# Mutating a nanobody against a DUF721 domain-containing protein

The target was a DUF721 domain-containing protein from Bacteroidia.

Target sequence: MAGTNERKLGDLIKEFIRNHRLEDKITETRIMSSWEKVMGSSIALYTDHISIRKRTLIVKLRSSVLRNELHYAKKKIIRMINEELGTEAIDEVDFR

Starting nanobody, numbered sequentially along the chain: QVQLVESGGGLVQAGGSLRLSCAVSGRTDSVNIMGWFRQAPGKEREFVAGIAIESGSTYVADSAKGRFTISRDNAKNSVYLQMDSLKPEDTALYYCAATTSLLVLLIARPGEYDYWGQGTQVTVSS

Here is the predicted structure of the unmutated complex.
Amino acid sequence: MAGTNERKLGDLIKEFIRNHRLEDKITETRIMSSWEKVMGSSIALYTDHISIRKRTLIVKLRSSVLRNELHYAKKKIIRMINEELGTEAIDEVDFR
Amino acid sequence: QVQLVESGGGLVQAGGSLRLSCAVSGRTDSVNIMGWFRQAPGKEREFVAGIAIESGSTYVADSAKGRFTISRDNAKNSVYLQMDSLKPEDTALYYCAATTSLLVLLIARPGEYDYWGQGTQVTVSS
Repeated sequence: MAGTNERKLGDLIKEFIRNHRLEDKITETRIMSSWEKVMGSSIALYTDHISIRKRTLIVKLRSSVLRNELHYAKKKIIRMINEELGTEAIDEVDFR
Repeated sequence: QVQLVESGGGLVQAGGSLRLSCAVSGRTDSVNIMGWFRQAPGKEREFVAGIAIESGSTYVADSAKGRFTISRDNAKNSVYLQMDSLKPEDTALYYCAATTSLLVLLIARPGEYDYWGQGTQVTVSS
């Protein structure tokens, strides 16, 4: 086994995940976990889907009342999510 | 990290008016929902009115609709409860409460509030 000719297993797994939907799935799970930690378990229960696309957090909520109220808190939500993630991951949020 | 101080309570005759104030200090930008609750002797604490800070939406209990109005002064970090047409059954200790939660659907539930004031007494005489 030659170490210079063999890619490490971790690198191969990362490359595979990047080229398939597995990376999107893993990212979605981490985003939902951060969302729940920031917003609380009750709001997470009203969340049908969450993802990031082009620095926009896309959140599908099953309550129109909650959707309307959270619309007014977008700037606060962006700050809270970025702080939890430890990086400026999003600069917009879209409630659907 | 959030402190709430109520004021404006007192003795008033039925039909009269009072304005309660709640001064908010500390990490005021973390507060997303504020409410007024009241507790009469021998009764459970009950929701009176609430406000969602970012939207300005207000919610008023059925017993207070048409008589009480909640409002907020962003510049002074204060929330007010204007109480008109007061009745003896409005006699209670009135509490201001605040939460960092954005879950407006539970605005009337005292268990959803993280911060509470010490209360201000309102007494309405016949």

All structures, and all gains, losses and neutral effects on binding, were estimated by computation rather than measured.

## CDR3 packing and CDR2 hydrogen bonds

Round 1 made the mutation L105A in the binder's CDR3, where the leucine lay against target Y46 and V65. The variant was predicted to be a poorer binder than the starting design, which remained the reference, the best design so far. It could not be placed reliably on the target. Alanine's methyl group was probably too short to cover the nonpolar surface that leucine had reached.

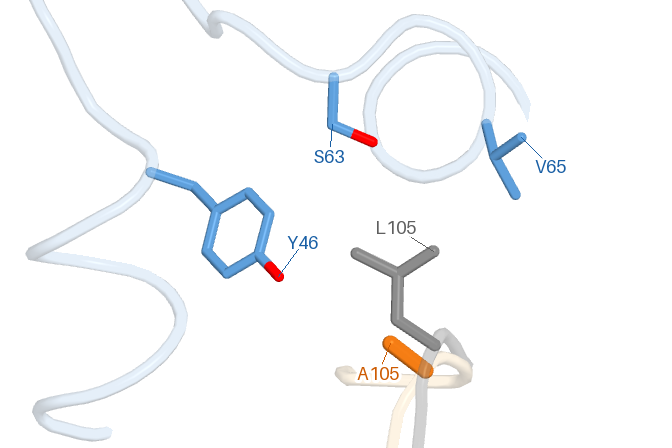
Binder mutation L105A beside target Y46, S63 and V65, with the old side chain in gray, the new one in orange and target residues in blue. The close-ups each come from a single predicted structure, whose polar contacts are dashed; the text counts only contacts that most of the models share.

Round 2 introduced Y59S in CDR2, replacing a tyrosine that was hydrogen-bonded to target E69. The computed outcome for binding was essentially no change, and the reference was kept. Serine made no lasting contact with the target. Binder S55 and S57 also bonded to E69 in the reference, which may have made the tyrosine's contribution dispensable.

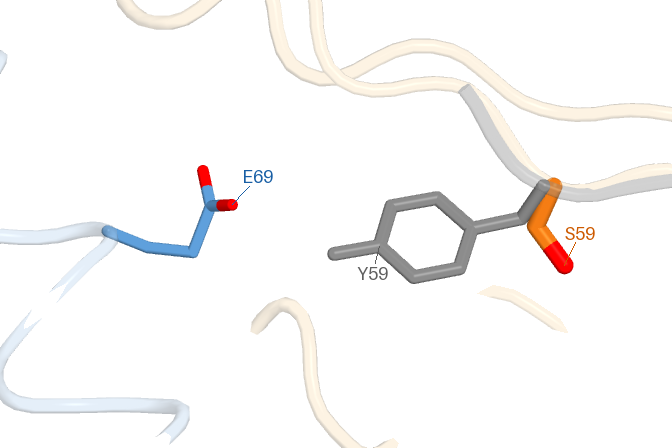
Binder mutation Y59S with target E69.

Round 3 tested S55G, at a CDR2 serine that formed a hydrogen bond with target E69 and rested against target Y72. Predicted binding got much worse, and the mutation was discarded. The modelling found no dependable arrangement of the complex. Glycine has no hydroxyl to offer a carboxylate, and it also loosens the backbone, so it may have cost both a bond and some of the loop's shape.

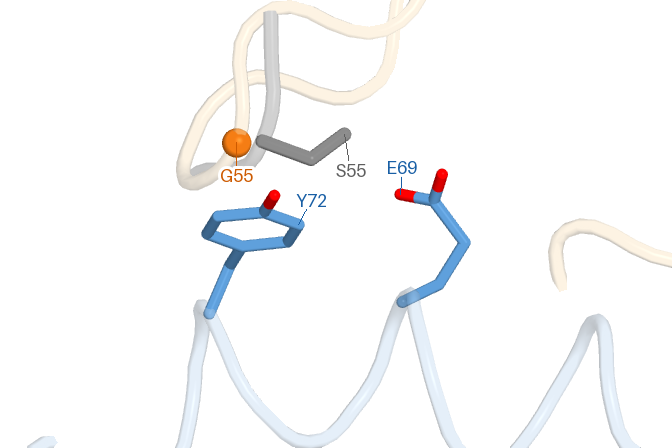
Binder mutation S55G with target E69 and Y72.

Round 4 turned to L102I in CDR3. The leucine sat in a hydrophobic patch formed by target M39, L70, A73 and I77. With this mutation, affinity was expected to decrease sharply, so the reference stood. The variant's position on the target was uncertain. Isoleucine has the same atoms as leucine but branches at the beta carbon, next to the backbone. The patch probably needed a side chain that carried its bulk farther out.

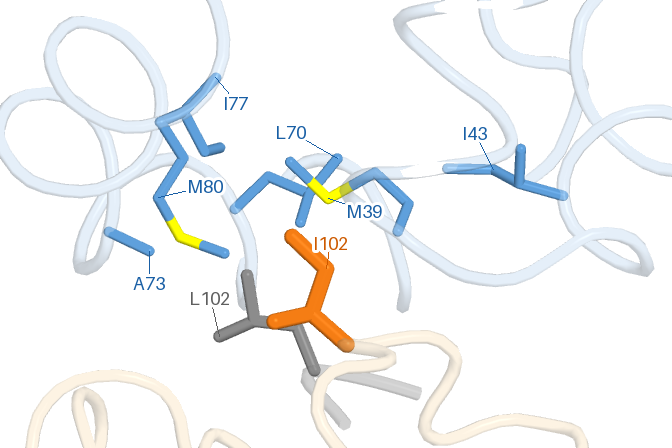
Binder mutation L102I among target M39, I43, L70, A73, I77 and M80.

## CDR3 and binder position 55

Round 5 made A108K, at a CDR3 alanine with no persistent target contact. The variant was predicted to be a better binder and became the reference. Lysine made no persistent contact either, so the contacts did not explain the gain. An effect on the loop's conformation or on the binder's overall charge was possible, but neither was demonstrated.

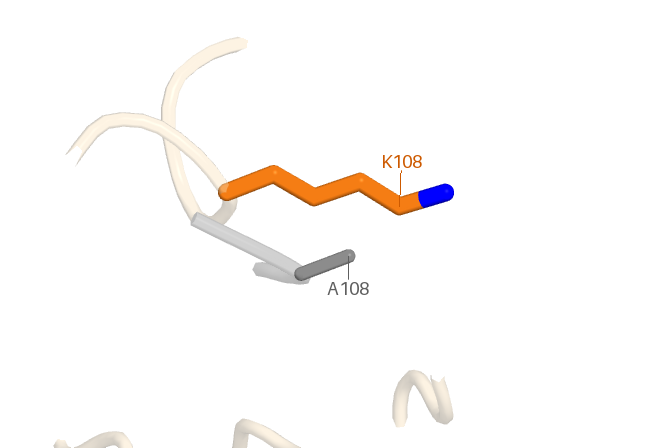
Binder mutation A108K, with no target residue near enough to be drawn.

Round 6 applied S55E to the CDR2 serine that bonded to target E69 and touched target Y72. The mutation greatly weakened predicted binding and was rejected. No trustworthy bound structure emerged. Glutamate would have replaced a small hydrogen-bond donor with a long, negatively charged side chain beside the target's own carboxylate. Repulsion and crowding could both have added to the loss of the hydroxyl.

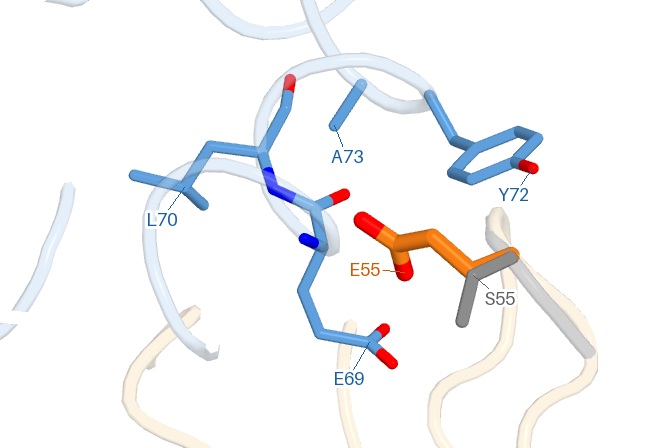
Binder mutation S55E, overlaid on the reference pose, with target E69, L70, Y72 and A73.

Round 7 examined L103N in CDR3, where the leucine was in contact with target S42, I43 and L66. The variant was likely a better binder than the reference, by prediction, and replaced it, now carrying A108K+L103N. Asparagine formed a hydrogen bond with target S42 while still lying against I43 and L66. Elsewhere, binder L105 gained contact with target L66, and binder S101 lost a hydrogen bond to the backbone of target M39.

Asparagine is close to leucine in shape but ends in a polar amide. It probably suited a site where a target hydroxyl bordered nonpolar side chains, although the neighboring rearrangements may also have contributed.

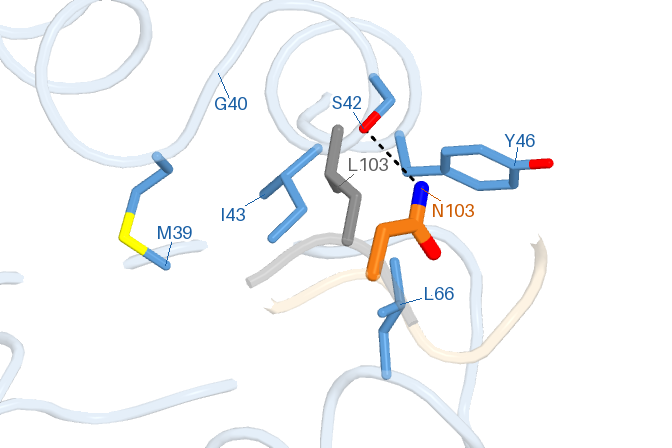
Binder mutation L103N with target M39, G40, S42, I43, Y46 and L66.

## Around target K76, Y46 and E69

Round 8 introduced N32Q in CDR1, at an asparagine hydrogen-bonded to target K76. The computed result was a decline in binding, and asparagine was retained. Glutamine still touched K76 but no longer made the hydrogen bond. Because the two residues carry the same amide, the extra methylene had probably moved that group out of position.

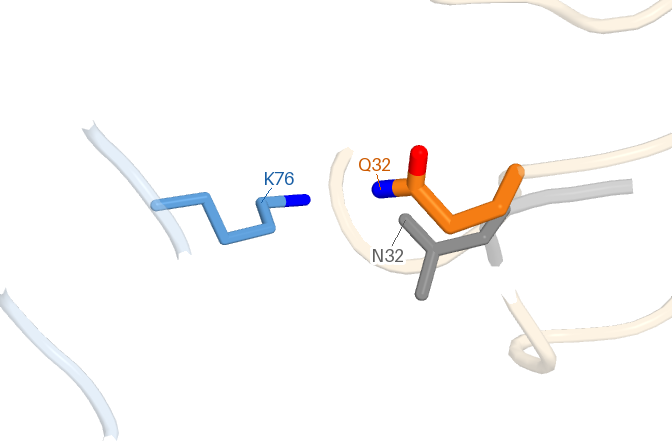
Binder mutation N32Q with target K76.

Round 9 tested L105K, replacing the CDR3 leucine that by then covered target Y46, V65 and L66. Modelled binding got worse, leaving the reference in place. Lysine kept contact with Y46 and L66 but lost V65, while binder L102 picked up a contact with target A73. Lysine's hydrocarbon stem could apparently do part of leucine's job, but it is unbranched and ends in a charge. Together with L105A, this suggested that the site preferred a broad, nonpolar side chain.

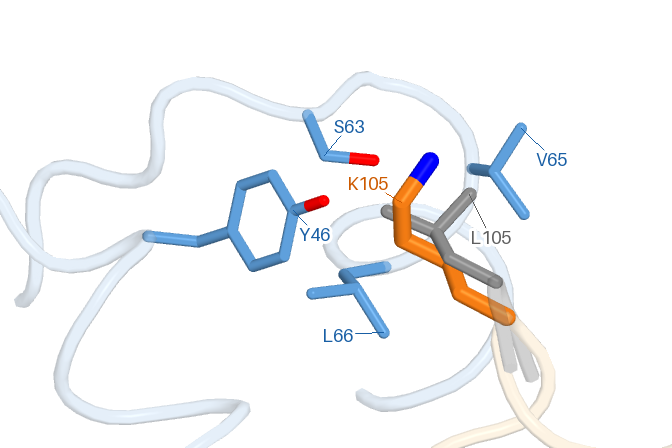
Binder mutation L105K with target Y46, S63, V65 and L66.

Round 10 made S57T in CDR2, where the serine formed a hydrogen bond with target E69. Affinity was expected to stay about where it was, and the mutation was not carried forward. Threonine preserved the bond and also pressed against E69. There was seemingly room for its additional methyl group, but little to be gained from it.

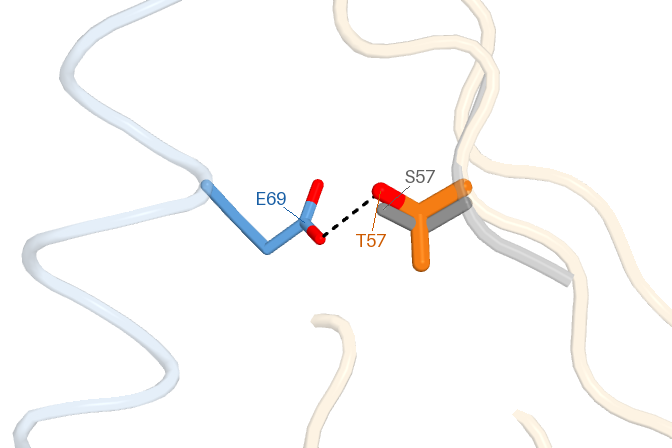
Binder mutation S57T with target E69.

Round 11 tried D29E in CDR1. The aspartate was hydrogen-bonded to target K76 through the binder's backbone. The change was predicted to be roughly neutral, and the reference was kept. Glutamate made the same backbone bond. A main-chain interaction can survive a change of side chain as long as the loop holds its course, which probably accounted for the tolerance.

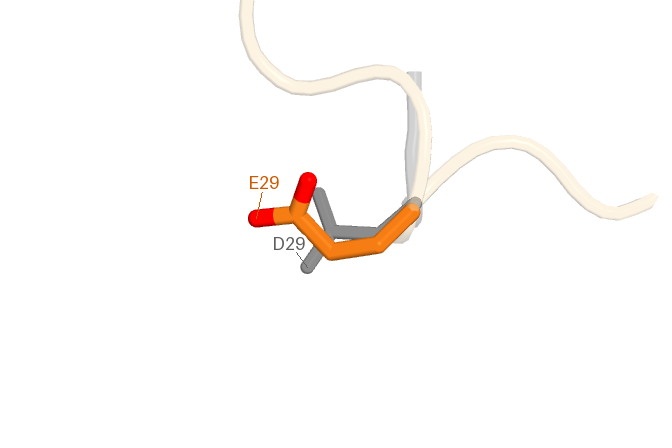
Binder mutation D29E, with no target residue within drawing range.

## The CDR2 loop

Round 12 placed S55D at the serine that bonded to target E69 and leaned on target Y72. It weakened computed binding severely and was set aside. The complex again had no well-defined arrangement. Aspartate is shorter than glutamate, so excess length alone was unlikely to explain both results. Each acid removed the hydroxyl donor and would have brought negative charge close to E69.

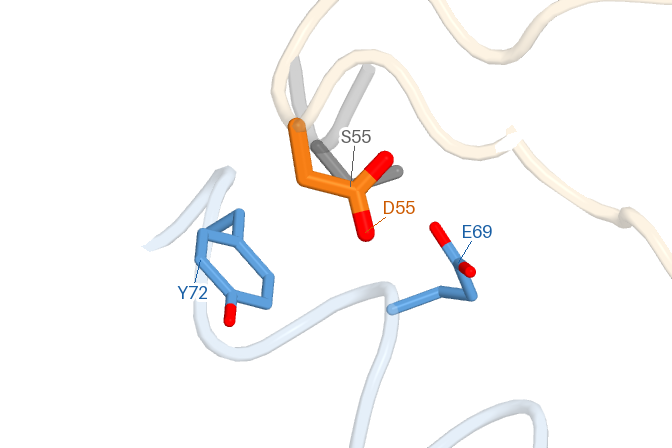
Binder mutation S55D, overlaid on the reference pose, with target E69 and Y72.

Round 13 examined E54T, at a glutamate that lay against target Y72 and A73 in the reference. The variant was predicted to bind less well and was not adopted. Threonine kept the contact with Y72 but lost A73, probably because it was too short to span the same surface. In the starting model the glutamate had also formed a salt bridge with target K76. That pairing was not seen in the current reference, so any role for the lost charge was less certain.

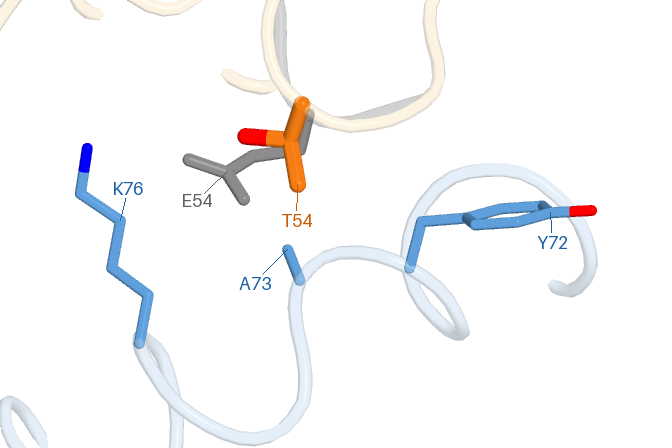
Binder mutation E54T with target Y72, A73 and K76.

Round 14 introduced Y59F, removing only the hydroxyl from the tyrosine that bonded to target E69. The computed outcome was no appreciable change in binding, so tyrosine stayed. Phenylalanine had no sustained contact with the target. Since Y59S had behaved similarly, neither the ring nor its hydrogen bond appeared to contribute much.

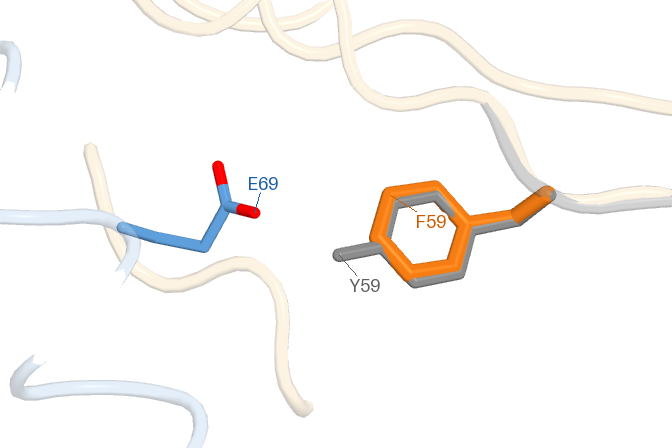
Binder mutation Y59F with target E69.

## The hydrophobic patch and its polar neighbors

Round 15 tested L102F in CDR3. In the reference, this leucine nestled against target M39, L70 and I77. Predicted binding got better, and the variant, A108K+L103N+L102F, became the reference. Phenylalanine kept M39 and L70, added A73 and M80, and gave up I77. Its larger ring probably filled the patch more fully. Like leucine, and unlike isoleucine, it is unbranched at the beta carbon, which may explain why these hydrophobic replacements fared so differently.

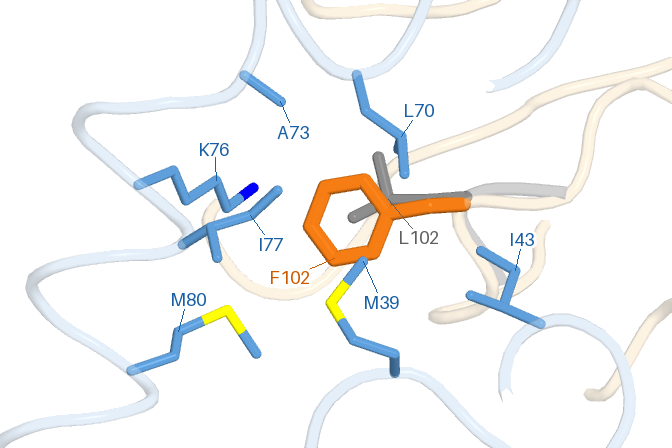
Binder mutation L102F among target M39, I43, L70, A73, K76, I77 and M80.

Round 16 made D29G, at the CDR1 residue whose backbone bonded to target K76. Expected affinity stayed about the same, and the reference did not change. The backbone bond persisted with no side chain at all. As with D29E, the contact appeared to depend on the main chain, and this time even the negative charge seemed unnecessary.

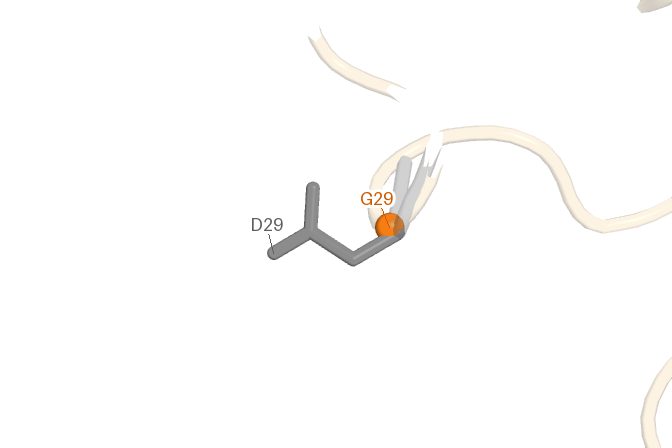
Binder mutation D29G, with no target residue close enough to appear.

Round 17 tried S30T, at a CDR1 serine that only grazed target K76. This was modelled as a near-neutral change and was not taken forward. Threonine's contact with K76 was just as marginal. At the fringe of the interface, an extra methyl group probably had little either to fill or to collide with.

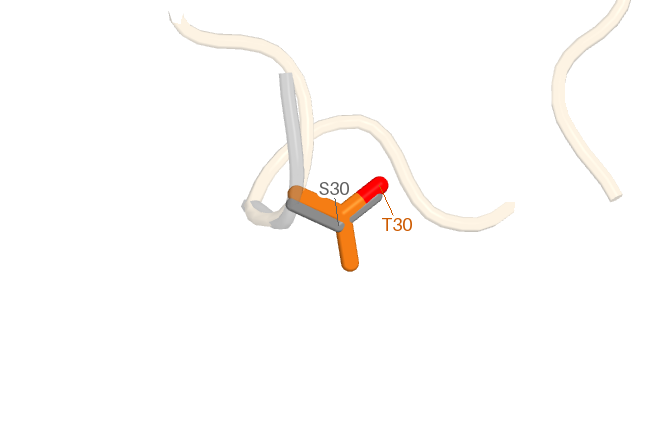
Binder mutation S30T, with no target residue near enough to be shown.

Round 18 applied S55V to the CDR2 serine that bonded to target E69 and touched target Y72. The mutation weakened predicted binding by a wide margin and was discarded. Valine lay against both E69 and Y72 but could not form the hydrogen bond. Smaller, acidic and nonpolar replacements had now all fared badly. None offered a side-chain donor, which suggested that a compact hydroxyl directed at E69 was the feature that mattered.

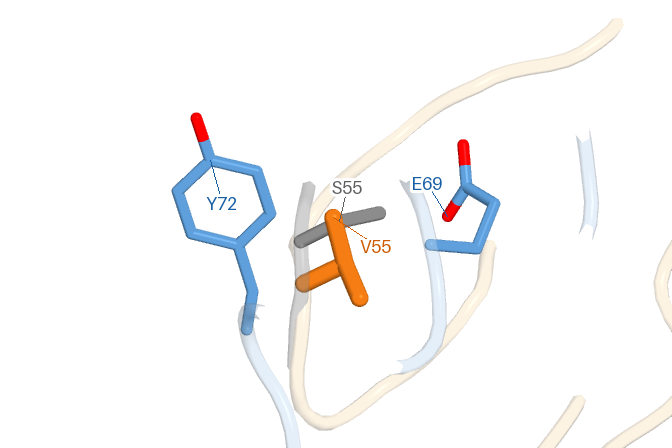
Binder mutation S55V with target E69 and Y72.

## The interface as a whole

The best design was the reference from round 15, carrying L102F+L103N+A108K. It was predicted to bind far better than the starting nanobody, and its interface was modelled with confidence.

Final sequence: QVQLVESGGGLVQAGGSLRLSCAVSGRTDSVNIMGWFRQAPGKEREFVAGIAIESGSTYVADSAKGRFTISRDNAKNSVYLQMDSLKPEDTALYYCAATTSFNVLLIKRPGEYDYWGQGTQVTVSS

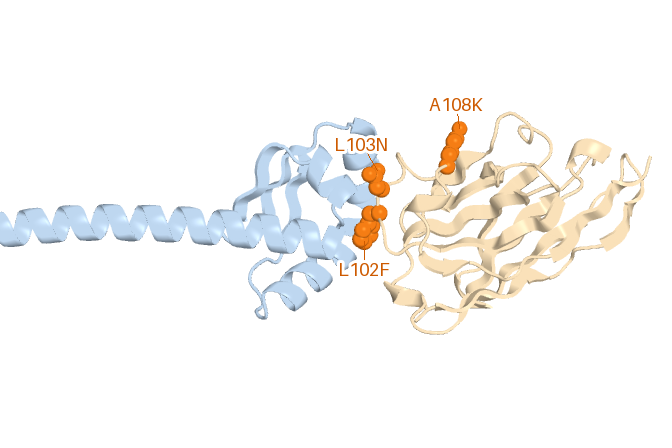
The final complex, with the target in pale blue, the binder in pale orange and the side chains that differ from the start as orange spheres.

The predictions favored a CDR3 that matched the shape of the target's nonpolar helical surface. Binder position 102 did best with phenylalanine, against target M39, L70, A73 and M80, and poorly with beta-branched isoleucine. Position 105 favored leucine over alanine or lysine for covering target Y46, V65 and L66. Position 103 preferred asparagine, which bonded to target S42 while resting on I43. Lysine at binder position 108 was also favored, for reasons the contacts did not reveal.

Among the polar contacts, the predictions most strongly favored keeping binder S55 beside target E69 and Y72, and avoiding glycine, valine or an acid there. They also favored the exact reach of binder N32 toward target K76, and glutamate over threonine at position 54, which in the final model lay on target Y72 and A73 and formed a salt bridge with K76. Binder positions 29, 30, 57 and 59 tolerated the substitutions tried, while V104, which touched target E69, was never varied. Hydrogen bonds to the same target residue thus differed greatly in predicted value: the one from binder Y59 appeared expendable, whereas the one from S55 appeared central.